# Designing a minibinder against a Chloroflexota ester cyclase

A histidine on a helix, lying beside an exposed β-strand, is the landmark of this site on an ester cyclase from a Chloroflexota bacterium. The binder is a 66-residue miniprotein. All structures and outcomes here come from a structural model, so they are plausible predictions that no experiment has checked.

Target sequence: MSAQANAALAHKIYQLFNENKLDAVLALATEDVEIILVPCGQTFHGREGFREFMESFKRAFPDILITDIIHQIATDDAVVNEFKASGAHTGPLMTPVIKLPPTGRTVGFTACEVWEIRDGKLAILRNYQDVAGILRQLGVSV

Starting binder: MTLLEKALEALEAFLKKLGEAGTIEEYEIDPAKLANGDPYLSLIIFYRLKDQTDPDIVHSYSKMIR

This is the structural model for those sequences.
Amino acid sequence: MSAQANAALAHKIYQLFNENKLDAVLALATEDVEIILVPCGQTFHGREGFREFMESFKRAFPDILITDIIHQIATDDAVVNEFKASGAHTGPLMTPVIKLPPTGRTVGFTACEVWEIRDGKLAILRNYQDVAGILRQLGVSV
Amino acid sequence: MTLLEKALEALEAFLKKLGEAGTIEEYEIDPAKLANGDPYLSLIIFYRLKDQTDPDIVHSYSKMIR
């Protein structure tokens, strides 16, 4: 797939996530997609795993929005996305490394995601987040 | 013409000038709606770096405008 098409795919997936059209996001991923949430040491397998990855963020931050892709680099088989998101911590945050009841605080997310594209679909996503920054904003000592 | 329509017209005129100057290659401004029905505009800008080694690499930026 062309670099231009892969760039457009990435912007579309983030837009669909913001619109809470998760089934449409899954249709743009391979059936065997792998999602690696690097800071938490988690891997989510297949479209069902990808749904849980997205739902875990929306559960903790029901109003989460990816507001800026501040820099994207696309090739014919990969996309690197640097982005900002925000949301209010009004639901439980449950990860293997931290469990935090709702704090009510609004959090700004800064993340970098490395995507591998196969046959015009998302096949691998590695998510690198500023977890220390998130925890500080939530009032957790880091 | 509404204030929003005037602002969009000015933004597009500016982006067109950037394209004519070779600063950007392409832009998209697309209306959309959040899950709660609230409207927003998606701005996407595609560009290549001056003198980039691999001519097939594409850079981009986007912003939600609401």
């Amino acid at each position: 797939m062309s670099a231009q098409a892969n760039a457009a795919l990435a912007h579309k997936i983030y837009q669909l996530f913001n619109e809470n059209k998760l089934d449409a996001v899954l249709a743009l991923a391979t059936e065997d997609v792998e999602i690696i949430l690097v800071p938490c040491g988690q891997t989510f397998h297949g479209r069902e795993g990808f749904r849980e990855f997205m739902e875990s963020f929306k559960r903790a931050f029901p109003d989460i929005l990816i507001t800026d892709i501040i820099h994207q680099i696309a090739t014919d088989d990969a996309v690197v996305n640097e982005f900002k998101a925000s949301g209010a911590h009004t639901g439980p945050l449950m990860t293997p490394v931290i469990k935090l009841p709702p704090t009510g605080r609004t959090v700004g997310f800064t993340a970098c995601e490395v995507w591998e594209i196969r046959d015009g679909k998302l096949a691998i996503l590695r998510n690198y987040q500023d977890v220390a920054g998130i925890l500080r904003q939530l009032g957790v000592s880091v | 013409m509404t204030l929003l329509e005037k602002a969009l017209e000015a933004l597009e005129a500016f982006l067109k000038k950037l394209g004519e100057a070779g600063t950007i290659e392409e832009y998209e401004i697309d209306p959309a709606k959040l899950a709660n029905g609230d409207p927003y505009l998606s701005l996407i800008i595609f560009y290549r770096l001056k003198d980039q080694t691999d001519p097939d690499i594409v850079h981009s930026y986007s912003k939600m405008i609401r």

The histidine is the target's His11. The binder's third strand, from Val58 to Met64, pairs antiparallel with the target strand running from Thr67 to Ala74, while its second strand lies against the helix. Each design makes one or two swaps in the binder and is compared with the parent sequence, the best found up to that point.

## 1. F46R

Swapping Phe46 for arginine in the second strand is predicted to be harmful. The phenyl ring rests against Gln4, Ala7 and His11 of the target helix, whereas arginine only grazes this patch. The binder's Ser62 also loses its hydrogen bond to His11. A flexible, charged chain is probably a poor substitute for a flat ring here, and Phe46 stays.

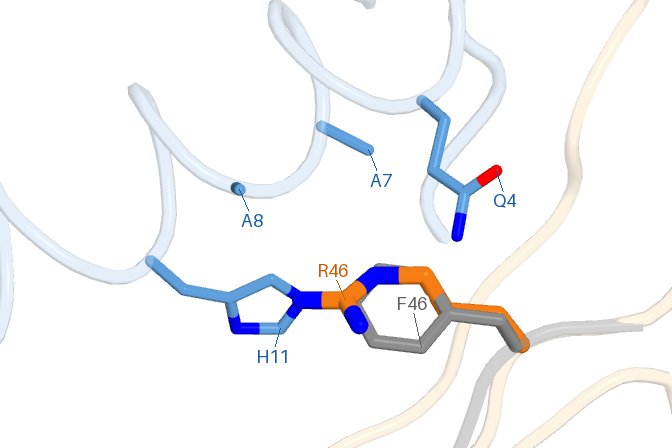
F46R beside target Gln4, Ala7, Ala8 and His11, with the old side chain gray, the new one orange and target residues blue, as in all the close-ups. Only one of the repeated predictions is pictured each time, with dashes for its possible hydrogen bonds; the text counts only contacts that most of the models share.

## 2. Y61F

Y61F, in the third strand, has a large positive predicted effect. Both rings lie against the target's Ile70, and the only change elsewhere is that the binder's Tyr40 stops leaning on Glu19, so the contacts do not explain the gain. Possibly a ring without a hydroxyl is easier to bury beside isoleucine. This design becomes the parent sequence.

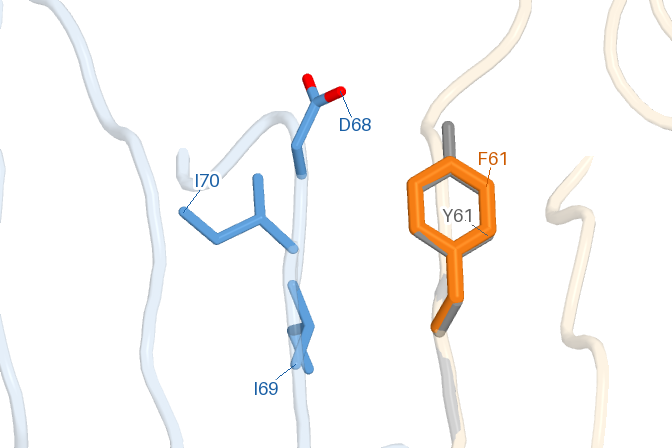
Y61F with target Asp68, Ile69 and Ile70.

## 3. V58L

With leucine replacing Val58 at the start of the third strand, the design ranks lower. Leucine keeps the contacts with target Ala3 and Gln4 and the backbone bond to Ala74. Further along, however, the binder's Phe61 leaves Ile70 and its Ser60 fits less closely against Gln72, while the first strand picks up contacts around Gln15 to Glu19. The longer side chain may shift how the whole sheet sits, and valine is retained.

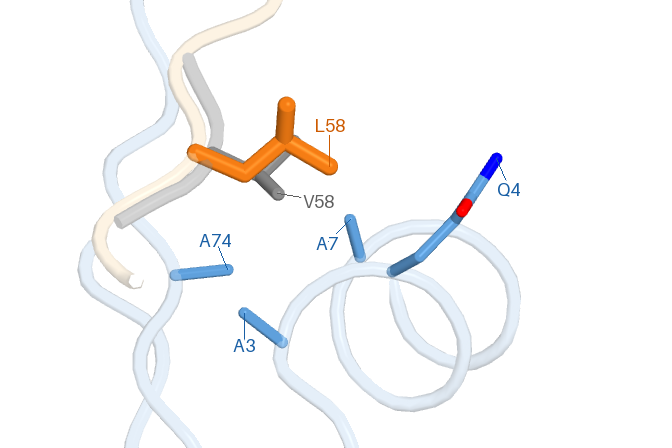
V58L with target Ala3, Gln4, Ala7 and Ala74.

## 4. D30E

D30E, in the first strand, is predicted to be neutral. Neither acid makes a lasting contact with the target, so an extra methylene with the same charge has little to alter. The parent sequence keeps Asp30.

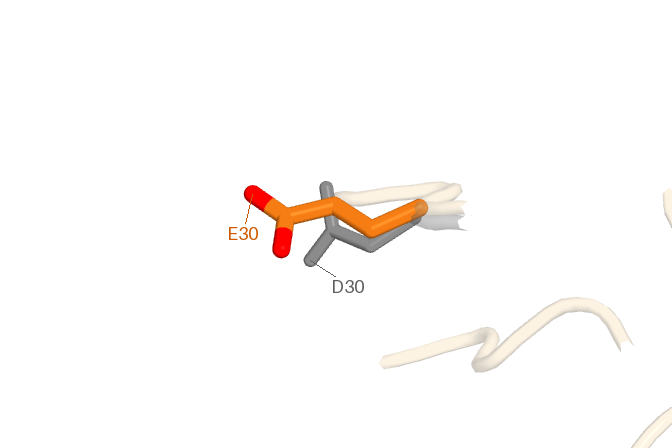
D30E, with no target residue near enough to be drawn.

## 5. H59A and F61R

Together, the third-strand swaps H59A and F61R are predicted to be strongly deleterious. His59 hydrogen-bonds to the target's His71 and lies against Ile73, while Phe61 covers Ile70. Alanine is too short to do the histidine's job, and arginine only skims Ile70. Both swaps plausibly uncover hydrophobic surface on the target strand, though their shares of the loss cannot be separated. Neither is kept.

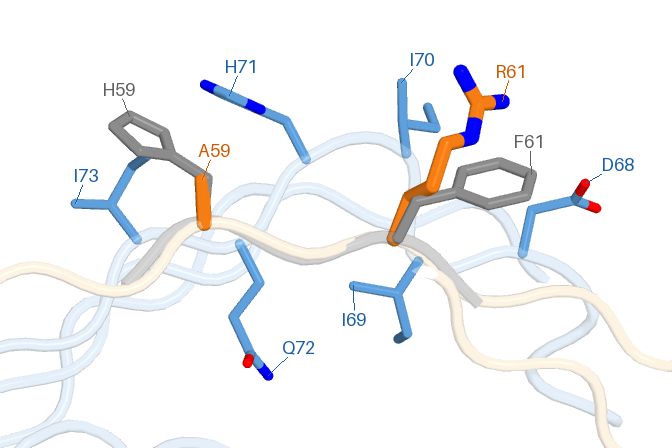
H59A and F61R along the target strand from Asp68 to Ile73.

## 6. A13E and K63T

Combining A13E in the binder's helix with K63T in its third strand is predicted to be harmless, though it brings no gain. Position 13 has no steady contact with the target in either form. Lys63 makes a salt bridge with the target's Asp68, and threonine replaces it with a hydrogen bond to the same residue. This suggests that a neutral polar partner can serve Asp68 about as well. The parent sequence is unchanged.

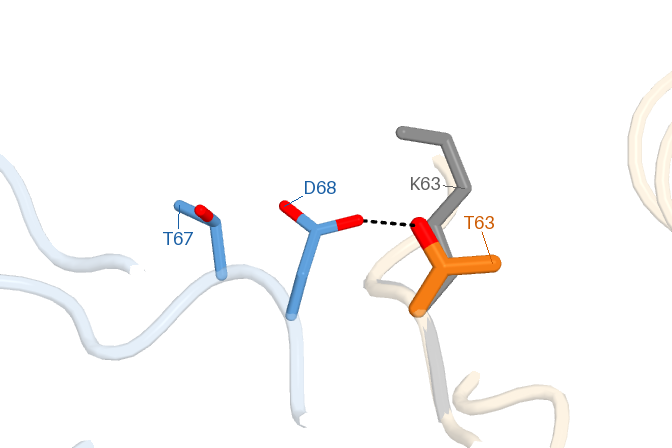
K63T with target Thr67 and Asp68.

## 7. S60T

For S60T, in the middle of the third strand, the predicted effect is negative. Threonine preserves the serine's hydrogen bonds to target His11 and Gln72 but no longer nestles against the histidine. The binder's Phe46 also loses contact with His11, and Ser62 loses its hydrogen bond to it. One added methyl group seems enough to disturb the arrangement around this ring, so serine stays.

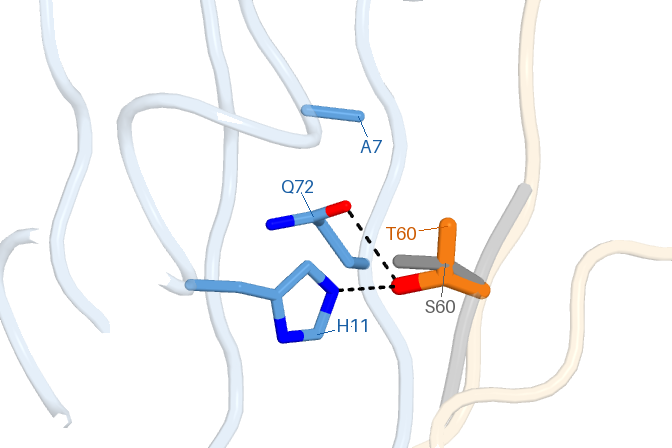
S60T with target Ala7, His11 and Gln72.

## 8. D56K and S60Y

This design pairs D56K, in the loop before the third strand, with S60Y, and it ranks far lower. The model cannot place the binder reliably, so there are no new contacts to interpret. In the parent sequence, Asp56 only brushes target Ala3 and Ala74, while Ser60 is tucked against His11 and Gln72. Tyrosine may well be too large for that space, but the charge reversal could also be responsible. Both swaps are dropped.

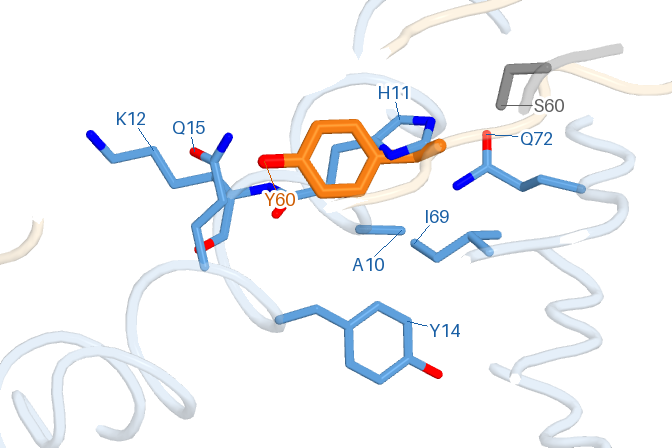
S60Y, with the variant laid onto the earlier design's pose, among target Ala10, His11, Lys12, Tyr14, Gln15, Ile69 and Gln72.

## 9. D56K

On its own, D56K is predicted to be very harmful. The lysine forms a salt bridge with the target's Asp76, but the binder's Phe61 comes away from Ile70 and its Met64 from Asn18. Perhaps the new pairing pulls the strand out of position, or aspartate helps shape the loop. Asp56 is retained, and since this swap is costly by itself, the previous result cannot be pinned on Tyr60.

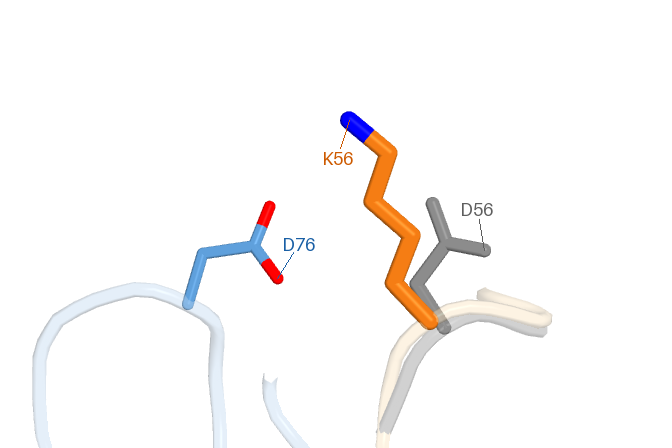
D56K with target Asp76.

## 10. K33P and M64S

K33P in the first strand, together with M64S at the end of the third, has a strongly negative predicted effect. Position 33 is marginal to the interface either way. Met64, by contrast, lies against target Asn18, Leu65 and Thr67, and serine offers only hydrogen bonds in return. The binder's Lys63 also loses its salt bridge to Asp68, and Phe61 leaves Ile70. Losing the methionine's bulk is a plausible cause, but proline, which lacks a backbone NH, could also distort the binder's sheet. Neither is carried forward.

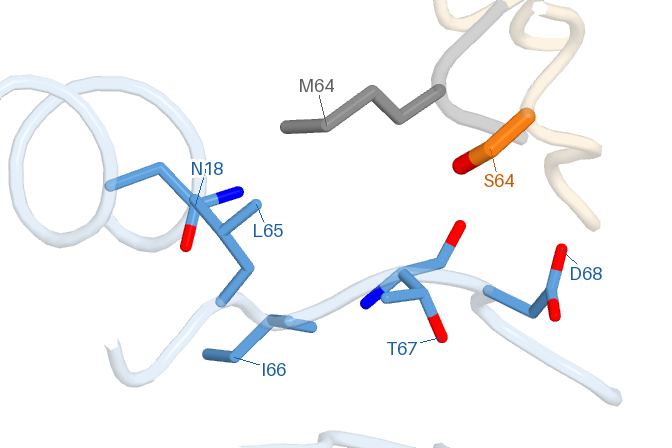
M64S with target Asn18, Leu65, Ile66, Thr67 and Asp68.

## 11. S42L and F46Y

The second-strand swaps S42L and F46Y are predicted to be beneficial as a pair. Ser42 has no stable contact with the target, whereas leucine reaches Gln15. Tyr46 keeps the ring against Gln4, Ala7 and His11. Elsewhere, the binder's Tyr40 settles against Glu19 and Ser62 against Ile69, although Ser60 loosens against Gln72. Fuller coverage of the helix may explain the gain, but neither swap is tested alone. Both enter the parent sequence.

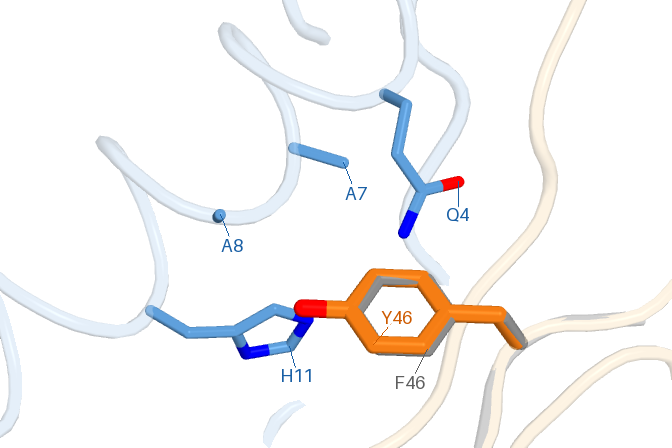
F46Y with target Gln4, Ala7, Ala8 and His11.

## 12. L34S and V58I

With L34S in the first strand and V58I in the third, the design ranks much lower. Isoleucine reproduces the valine's contacts with target Ala3, Gln4 and Ala74, but serine gives up the leucine's hydrophobic contact with Leu65. Nearby, the binder's Tyr40 switches from Glu19 to Asn18, and Leu42 leaves Gln15. These changes point toward position 34, yet the earlier V58L is also unfavorable despite keeping its own contacts, so isoleucine may contribute. Both swaps are discarded.

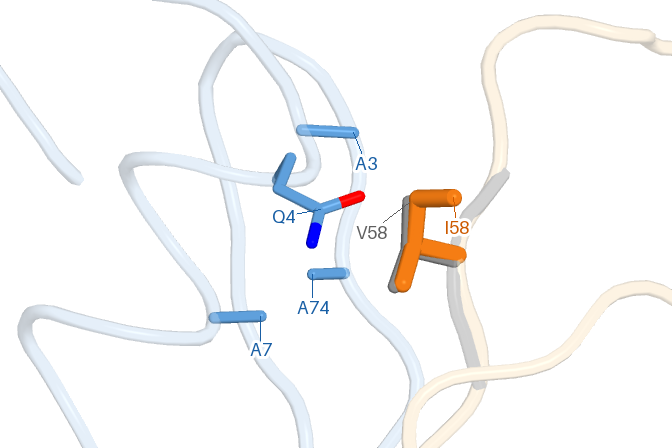
V58I with target Ala3, Gln4, Ala7 and Ala74.

## 13. S62W and R66L

S62W in the third strand and R66L at the C-terminus are jointly predicted to be highly deleterious. Tryptophan touches a broad area, including target His11, Tyr14, Gln15 and Ile66 through Ile69, but the serine's hydrogen bond to His11 disappears and the binder's Ser60 eases away from that ring. Leu66 hardly reaches the target's Leu65, which Arg66 lies against. The indole may crowd the space between helix and strand, though the terminal swap could also matter. The parent sequence stands.

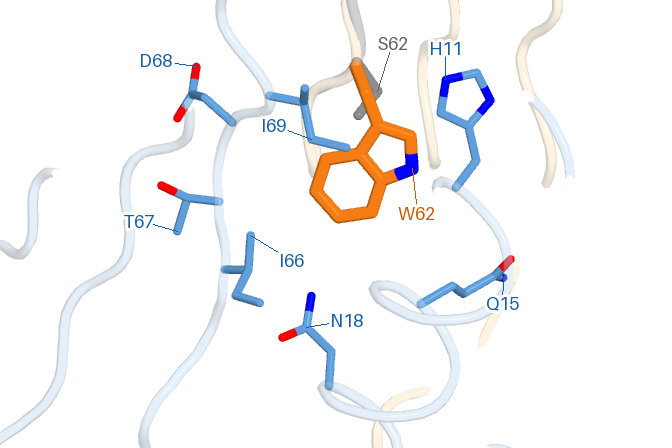
S62W with target His11, Gln15, Asn18 and Ile66 through Ile69.

## 14. Y40L and D56M

The predicted effect of Y40L in the second strand plus D56M in the loop is strongly negative. No reliable placement of the binder emerges. Tyr40 normally rests against the target's Glu19 and hydrogen-bonds to it, and leucine has no hydroxyl for that bond. Asp56 makes little contact, but D56K has already shown that the position is sensitive. Either swap could be responsible, and neither is kept.

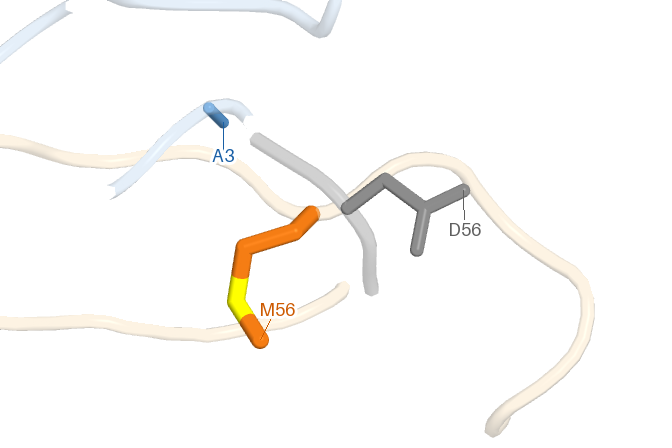
D56M with target Ala3.

## 15. I57M

I57M, just before the third strand, ranks lower. Isoleucine only brushes target Ile73, Ala74 and Thr75, while methionine makes a firmer contact with Ile73. The binder's Glu26 gains a hydrogen bond to Gln4, and its Arg66 leaves Leu65. These contacts do not clearly account for the loss; the stiffer, β-branched isoleucine may better support the entry into the strand. Ile57 remains.

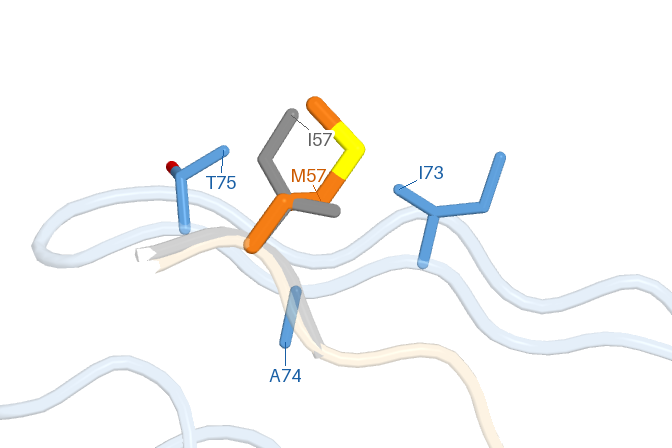
I57M with target Ile73, Ala74 and Thr75.

## 16. E26D

Shortening Glu26 to aspartate in the first strand is predicted to be very harmful. In the parent sequence, glutamate scarcely meets the target's Gln4, whereas aspartate hydrogen-bonds to it. The binder's Tyr40 and Tyr46 add contacts with Gln15 and Ala8, and Arg66 loses Leu65. The contacts leave so large a drop unexplained, although aspartate's poor fit to β-strands may play a part. Glu26 is kept.

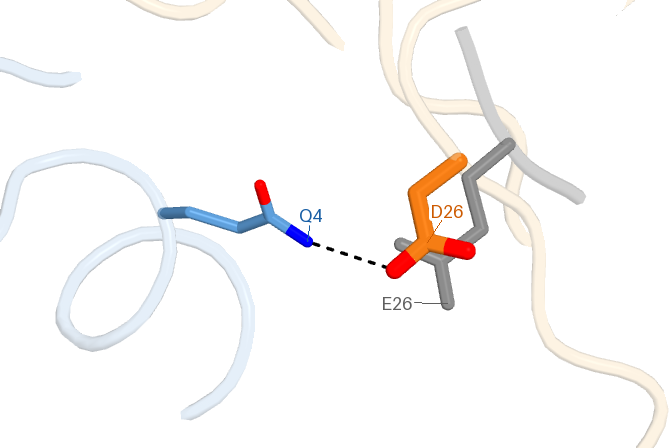
E26D with target Gln4.

## What this target wants from a binder

The best design is design 11, which carries Y61F, S42L and F46Y. It ranks far above the starting binder, and its interface is predicted with confidence.

Final binder: MTLLEKALEALEAFLKKLGEAGTIEEYEIDPAKLANGDPYLLLIIYYRLKDQTDPDIVHSFSKMIR

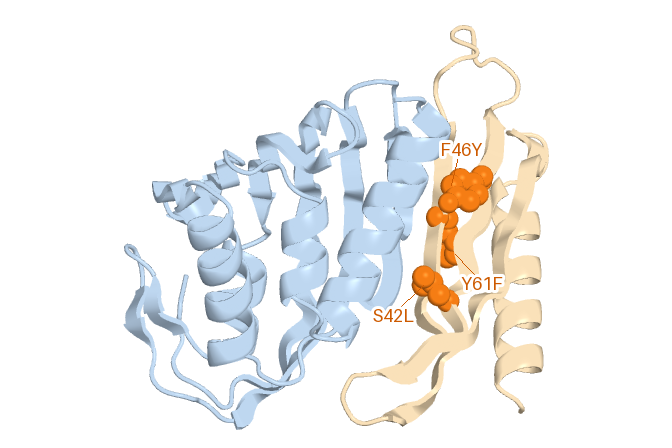
The final complex, with the target pale blue, the binder pale orange and the side chains that differ from the start as orange spheres.

The predictions favor a binder strand that pairs with the target's backbone from Thr67 to Ala74. On the side facing the helix, they favor a compact valine at 58, small serines at 60 and 62 that hydrogen-bond to the target's His11, and a long, nonpolar methionine at 64. On the other side, they favor histidine at 59 for the target's His71 and Ile73, phenylalanine at 61 over Ile70, and a polar partner at 63 for Asp68.

Along the target helix, the preferred design has an aromatic ring at 46 and Ile44 beside His11, Leu42 against Gln15, and Tyr40 bonded to Glu19. The binder's Leu34 and Arg66 cover the target's Leu65. The evidence for positions 34, 40, 42, 59, 62, 63, 64 and 66 comes only from paired swaps, and Ile44 is never varied.

The predictions argue against arginine in place of the rings at 46 and 61, extra bulk at 58 or around His11, and casual changes to Glu26, Asp56 or Ile57, which matter despite little direct contact. An added salt bridge or hydrogen bond is not enough reason to keep a swap, since several designs gain one and still rank lower.